# Replacements in a minibinder against a sigma-70 region 2 domain-containing protein

The target was an RNA polymerase sigma-70 region 2 domain-containing protein from Planctomycetota, possibly represented by a single domain. The site spanned several helices and adjoining loops, mixing hydrophobic and aromatic side chains with numerous arginines.

Target sequence: MQESSRDKFVQLLTGSQTSLFSYIAMLIGDVHDANNVLQQANLVLWRKADEYSEEMDFTAWSRKVAYYSTLAYIRDQRRDKHVFDEAVIAQLAARPVAADEDEVRVALRHCLASLPEDLRTLIRERYWPGSSITAIAKKHGKSEGAIRMTLMRVRTTLGDCIERKRAATL

Starting minibinder, 74 residues: SKVEELYQIVKDMVLNGPDPDDYRYIVKQIKADPLLFDELLDLIGENEDKEELKDKGDEFQDVIYSLFIGQFRL

This is the structural model for those sequences.
Amino acid sequence: MQESSRDKFVQLLTGSQTSLFSYIAMLIGDVHDANNVLQQANLVLWRKADEYSEEMDFTAWSRKVAYYSTLAYIRDQRRDKHVFDEAVIAQLAARPVAADEDEVRVALRHCLASLPEDLRTLIRERYWPGSSITAIAKKHGKSEGAIRMTLMRVRTTLGDCIERKRAATL
Amino acid sequence: SKVEELYQIVKDMVLNGPDPDDYRYIVKQIKADPLLFDELLDLIGENEDKEELKDKGDEFQDVIYSLFIGQFRL
């Protein structure tokens, strides 16, 4: 990278920090997590500086890096692929809540662990890319409509639980 | 259809990441109508073996998580 091109890249990168932070914070919902992801994204953007050209839309390019950095950060915090896995939920629900953790994410883990096992099983079976409502319904001996209604009630229950957990922390 | 529109946003999220307005839009839609999320999951399952999406299972799973938790933030 030529010295003048590097100076321009640095100006674009430093000028983007507020908008990248806002983008990441929208996705992840916590200021401290968003700062961590932004730091990771900045390192990736710097390493990829030679791939950037002035013909490219810097905003679109940098947001793509920030997005994938956000997804990678979320995955690293759990150390596995499936947030709804029974073993992961139990493990995460048992550990103490650290200061600065994402309040919604922490509350969700606790609320999932508090669900009856049959409802956690439905969440685990449904919320992954290969799921089939037809197969789930057959496995449980119920109609597709009944399964959809149960999952809707579970989401309402989780929403109410999350709100109570966040209110208790205040 | 609405669900096909949202599915294209999900696919774009997997491949390229959405802009902030598109992300807020899809989260708002699935929060307002949980059946849309169920229909999106159905389409993801029907299309996961398509050539352009092959080997994107981890990315789809991360997107599904992001949308699931996003409905409780917004």

Structures and outcomes were computed rather than measured, with every effect resting on a predicted interface score. Each design was made from and compared with the reference, the best design up to that point, initially the starting minibinder.

## Design 1: D62→I + Y65→R

In binder helix 4, D62 lay against target L71 and formed a salt bridge with R75, while Y65 contacted target I74, R78 and V83. The design ranked better and became the reference. I62 packed against target L27, L71 and I74. R65 kept the contact with target V83 and hydrogen-bonded to the L27 backbone, although it sat near the like-charged R105. Isoleucine plausibly suited its nonpolar surroundings better than aspartate, but neither replacement was isolated.

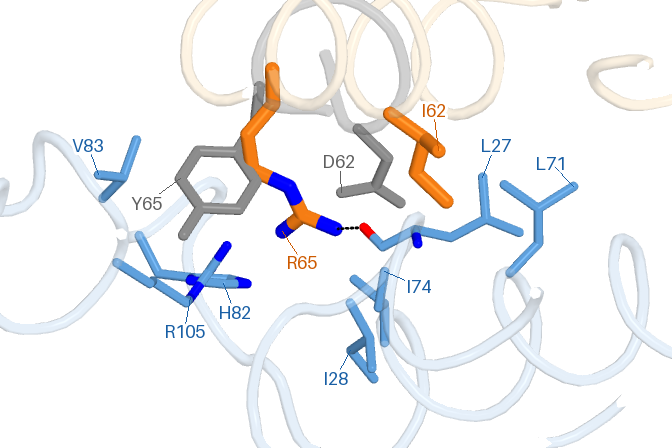
D62→I + Y65→R near target L27, L71, I74, V83 and R105, with old side chains gray, new ones orange and target residues blue. Only one of the repeated predictions is pictured each time, with dashes for its possible hydrogen bonds; some don't hold up in repeat predictions, and the text doesn't count them.

## Design 2: F68→E

Binder F68, in helix 4, was nestled among target F84, L108, I123 and Y127. With glutamate there, the design was far inferior by the score. E68 still touched target F84 and Y127, and hydrogen-bonded to the latter, but lost L108 and I123. One hydrogen bond probably could not offset placing a charge in a hydrophobic pocket.

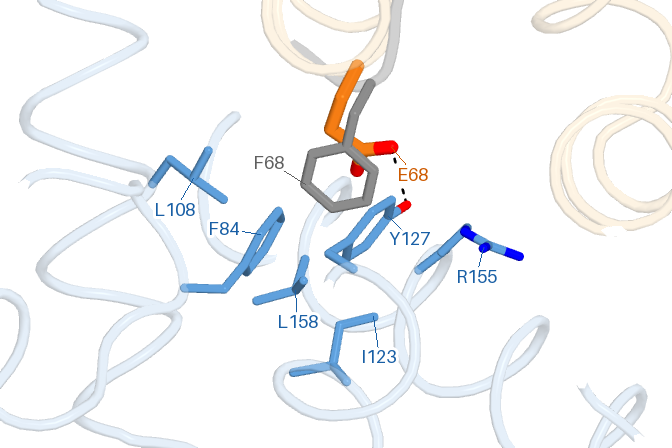
F68→E among target F84, L108, I123 and Y127.

## Design 3: F60→Y

F60 in binder helix 4 rested on P129 in a target loop. The ranking was essentially unchanged, and the reference stayed. Y60 made the same contact, suggesting that the ring served equally well with or without a hydroxyl.

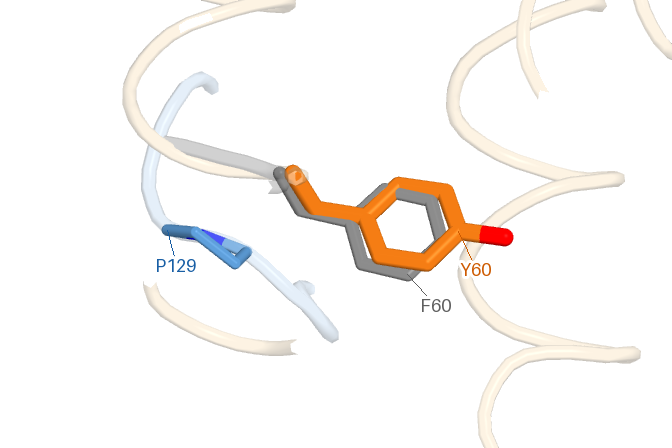
F60→Y beside target P129.

## Design 4: I62→E + R73→K

Binder I62 contacted target L27, L71 and I74, while R73, in the binder's terminal loop, paired with target D102 and touched V104. This combination ranked worse. The binder shifted, and E62 had no lasting contact. K73 kept target V104 but moved its salt bridge to E101. A charge facing the nonpolar patch at position 62 was a plausible cause, though lysine may have contributed.

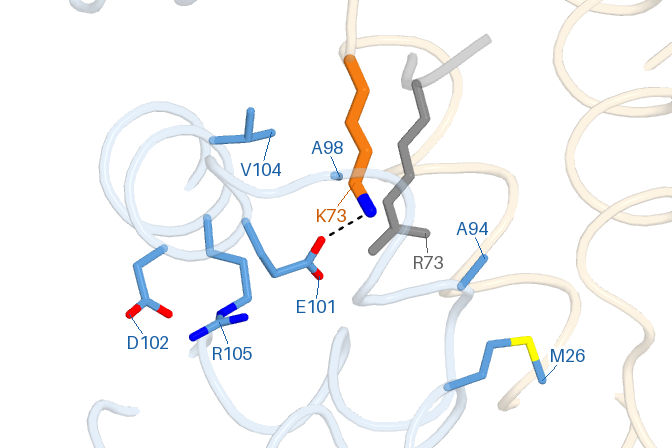
R73→K near target E101, D102, V104 and R105.

## Design 5: F72→T

F72, late in binder helix 4, lay across target L158, G159 and I162. The replacement ranked far worse, and the complex could no longer be modelled with confidence. A glycine leaves room on a helix surface for a broad ring, and the small, polar threonine probably could not cover this patch.

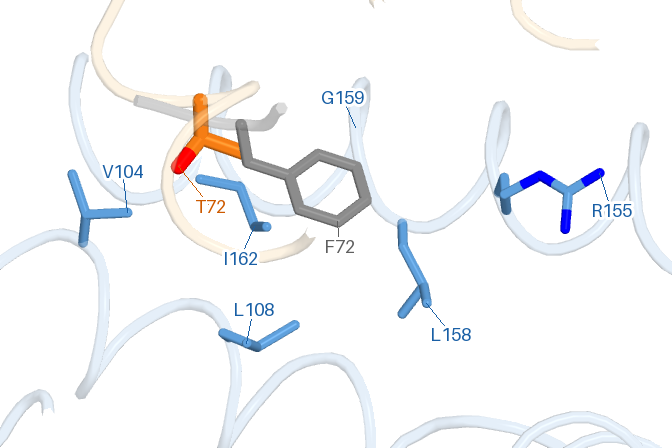
F72→T facing target L158, G159 and I162.

## Design 6: Y23→E

Y23 in binder helix 2 leaned on target M26. The score hardly moved, and the replacement was not retained. E23 made no persistent contact with the target, so the tyrosine's packing appeared dispensable.

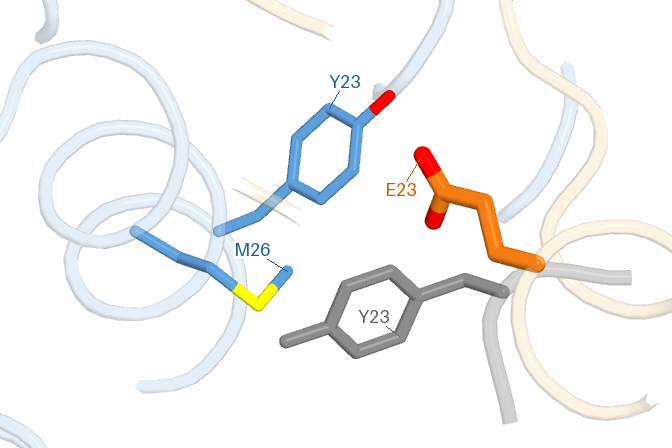
Binder Y23→E near target Y23 and M26.

## Design 7: M13→F + L41→W

M13 in binder helix 1 only grazed target Y67, whereas L41 in helix 3 packed against target R126 and Y127. The pair was inferior by the score. F13 made a backbone hydrogen bond to target Y67, and W41 kept leucine's partners, but binder R65 lost its bond to the target L27 backbone. The added bulk may have disturbed the fit, although neither replacement could be singled out.

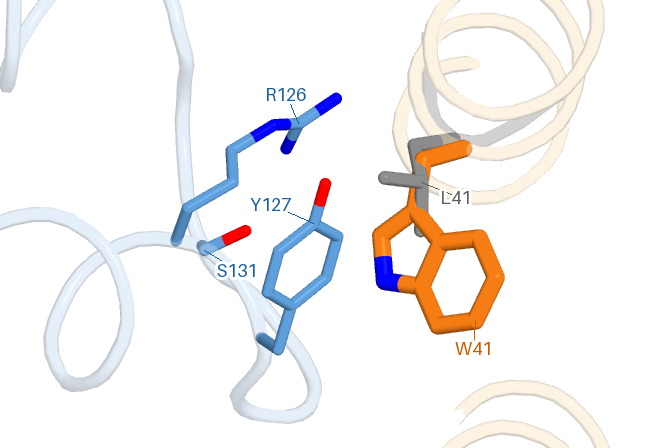
L41→W beside target R126, Y127 and S131.

## Design 8: L15→M + E59→D

L15 in binder helix 1 formed a backbone hydrogen bond with target Y68. E59 in helix 4 touched target Y67 and L71 and made a salt bridge with R75. A worse ranking followed. M15 had no stable contact, and D59 hydrogen-bonded to target Y67 but lost L71 and R75. The shorter acid probably lacked reach, though the loss at position 15 could have mattered as much.

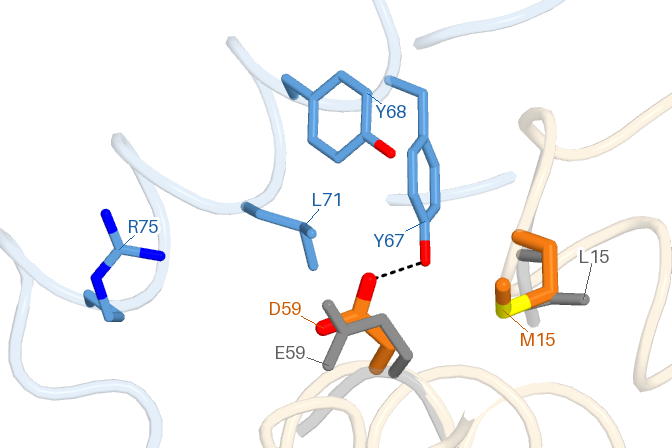
L15→M + E59→D near target Y67, Y68, L71 and R75.

## Design 9: I62→D + I69→E

In helix 4, binder I62 covered target L27, L71 and I74, while I69 only brushed target V104, R105 and L108. The design ranked worse than the reference. E69 gained a salt bridge with target R105, but D62 lost steady contact and the binder moved. The resemblance to design 4 pointed tentatively to the acid at position 62.

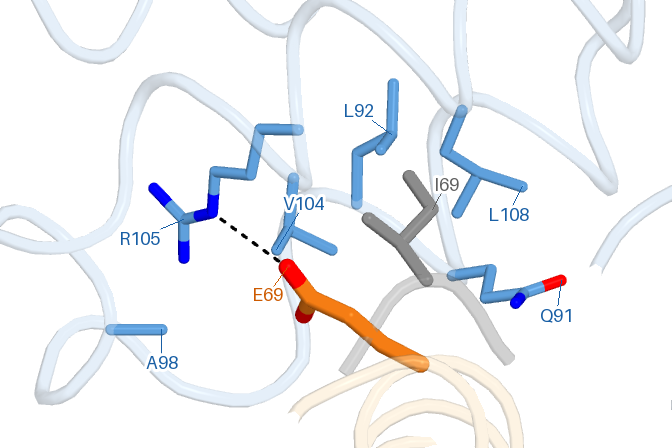
I69→E near target V104, R105 and L108.

## Design 10: I62→S + R65→Y

Binder I62 occupied the same nonpolar patch, and R65 bonded to the target L27 backbone and touched V83, close to R105. The design ranked about level with the reference, which was kept. S62 scarcely reached target L71, while Y65 contacted V83 and hydrogen-bonded to R105. Tyrosine may have compensated for the lost packing, or avoiding an acid at position 62 may have mattered more than filling the patch.

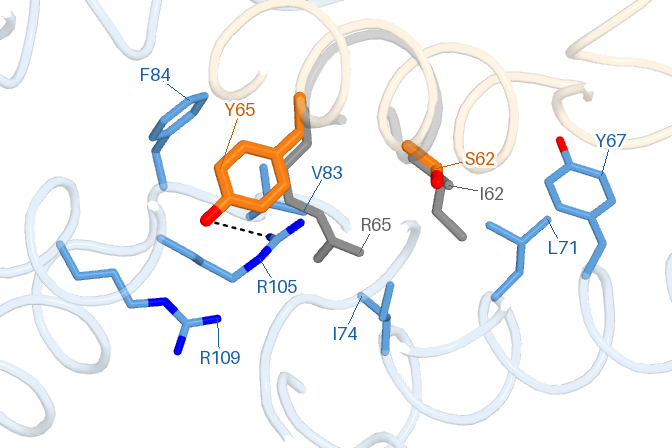
I62→S + R65→Y near target L71, I74, V83 and R105.

## Design 11: R65→D

Binder R65 engaged target V83 and the L27 backbone while holding a positive charge near R105. Aspartate proved superior by the score, and this design became the reference. D65 packed against target V83 and hydrogen-bonded to its backbone, and binder Q61 gained a bond to the target Y127 backbone. These bonds, together with relief of charge repulsion, probably explained the gain.

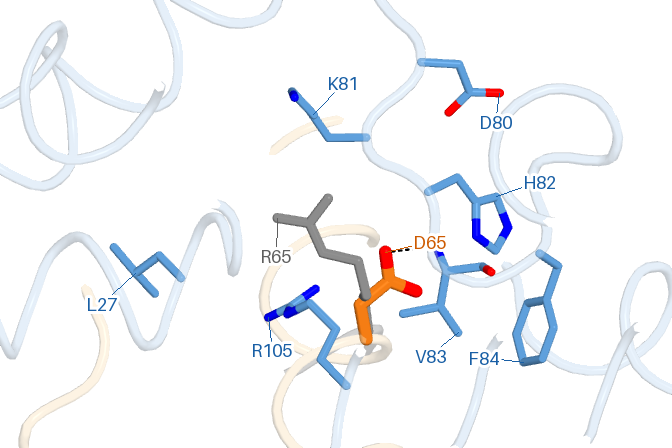
R65→D near target L27, H82, V83, F84 and R105.

## Design 12: L41→V

L41 in binder helix 3 sat against target R126 and Y127. Shortening it to valine gave a worse ranking. V41 kept both partners, and binder D38 even gained a hydrogen bond to target Y127, so the contacts did not explain the decline. Looser packing or valine's lower helix propensity may have been responsible.

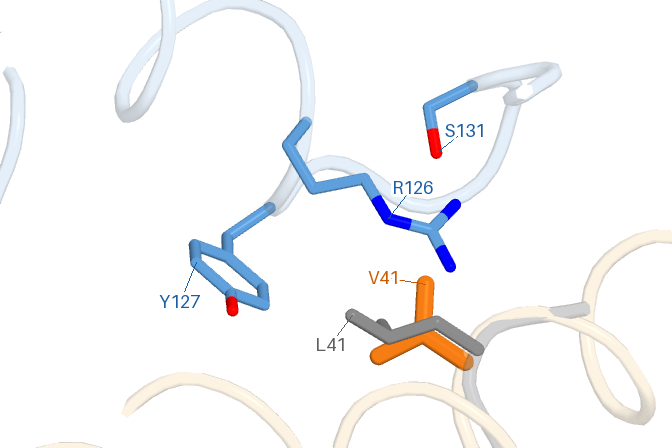
L41→V beside target R126, Y127 and S131.

## Design 13: E59→Q

Binder E59 contacted target Y67 and L71 and paired with R75. The neutral amide made no appreciable difference to the score and was not carried forward. Q59 preserved the packing, while both this position and binder D58 lost their salt bridges to target R75. Side-chain length therefore seemed more important here than charge, consistent with design 8.

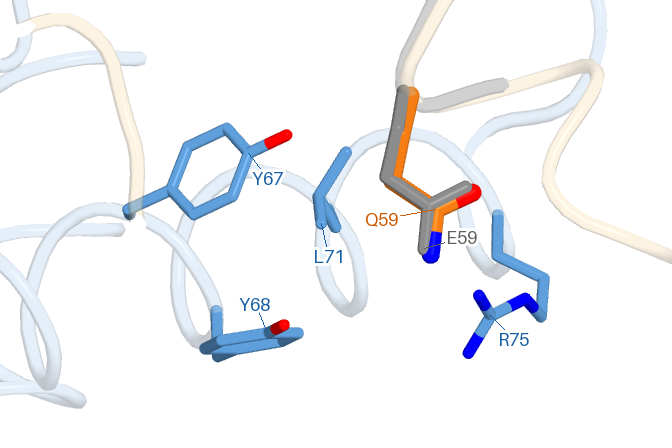
E59→Q near target Y67, Y68, L71 and R75.

## Design 14: E39→D + L41→V

In binder helix 3, E39 had no regular partner, while L41 contacted target R126 and Y127. Together, the replacements were inferior by the score. D39 formed a salt bridge with target R148 and V41 kept leucine's partners, but binder I44 and I64 lost contact with target P129. Valine alone had already ranked worse, and the added salt bridge did not rescue it.

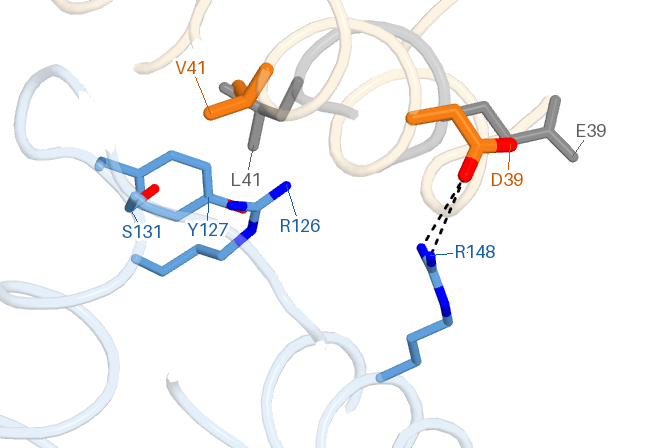
E39→D + L41→V near target R126, Y127 and R148.

## Design 15: G45→R + I62→D

G45 in binder helix 3 made only glancing contact with target P129 and S131, and I62 packed against target L27, L71 and I74. This design ranked far worse. R45 hydrogen-bonded to the backbone of target Y127 and W128 and touched P129 and G130. D62 again lacked a steady partner, and binder V14 and L15 lost their backbone bonds to target Y67 and Y68. Crowding at the loop and the acid at position 62 may both have contributed.

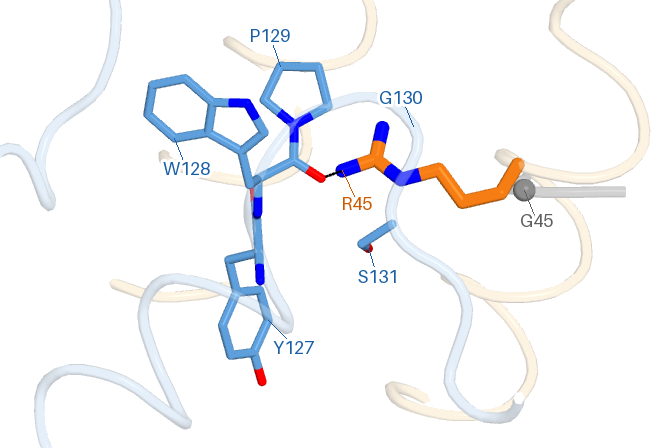
G45→R against the target loop from Y127 to S131.

## Design 16: G45→T

Binder G45 lay just within reach of target P129 and S131. With threonine in its place, the design ranked worse. T45 touched target G130, S131 and S132 and hydrogen-bonded to the S131 backbone, but binder I44 lost contact with P129. Glycine probably allowed a close approach to this loop that larger side chains disturbed.

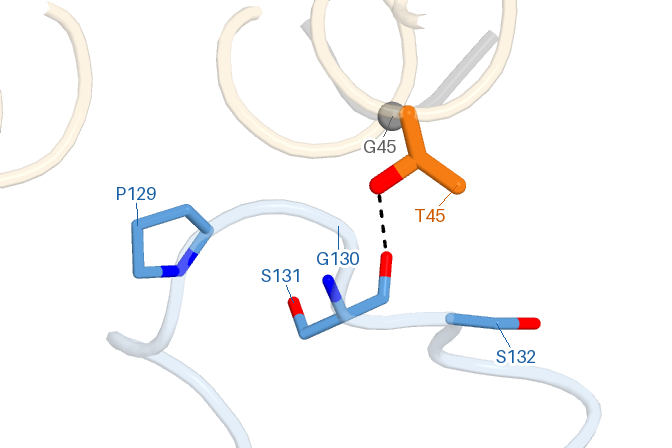
G45→T beside target P129, G130, S131 and S132.

## The final design

The best design overall was design 11, which differed from the start by D62→I + Y65→D. It ranked far better than the starting minibinder, and its interface was predicted with confidence.

Final sequence: SKVEELYQIVKDMVLNGPDPDDYRYIVKQIKADPLLFDELLDLIGENEDKEELKDKGDEFQIVIDSLFIGQFRL

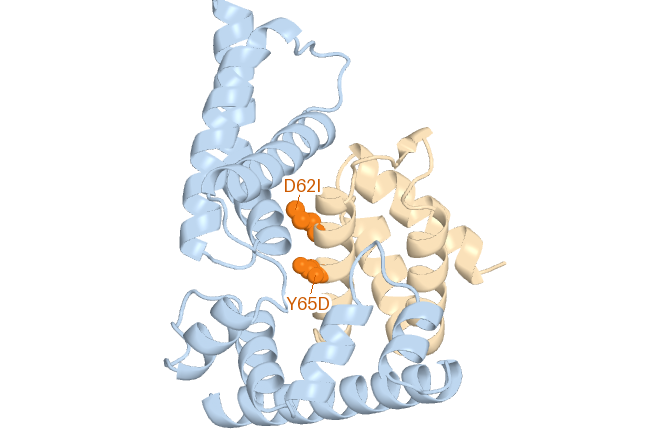
The final complex, with the target pale blue, the binder pale orange and the side chains that differ from the start as orange spheres.

## What the predictions favored against this target

The predictions most clearly favored large hydrophobic side chains at two positions in binder helix 4: F68 in the pocket of target F84, L108, I123 and Y127, and F72 over target L158, G159 and I162. A charged replacement at the first and a small polar one at the second each ranked far worse.

At binder position 65, aspartate bonded to the target V83 backbone was preferred to arginine near target R105. Isoleucine at position 62 suited target L27, L71 and I74, although serine was tolerated alongside binder Y65. Every design that put an acid back at position 62 ranked worse, always in company with another replacement.

In binder helix 3, the predictions favored leucine at position 41 against target R126 and Y127, and glycine at position 45 beside the target P129 loop. Binder D38 and D42 formed salt bridges with target R126, and D42 also with R148, but neither was varied. Binder position 23 tolerated glutamate, position 59 glutamine and position 60 tyrosine. Overall, the predictions argued against giving up hydrophobic packing or close fit for an extra hydrogen bond or salt bridge.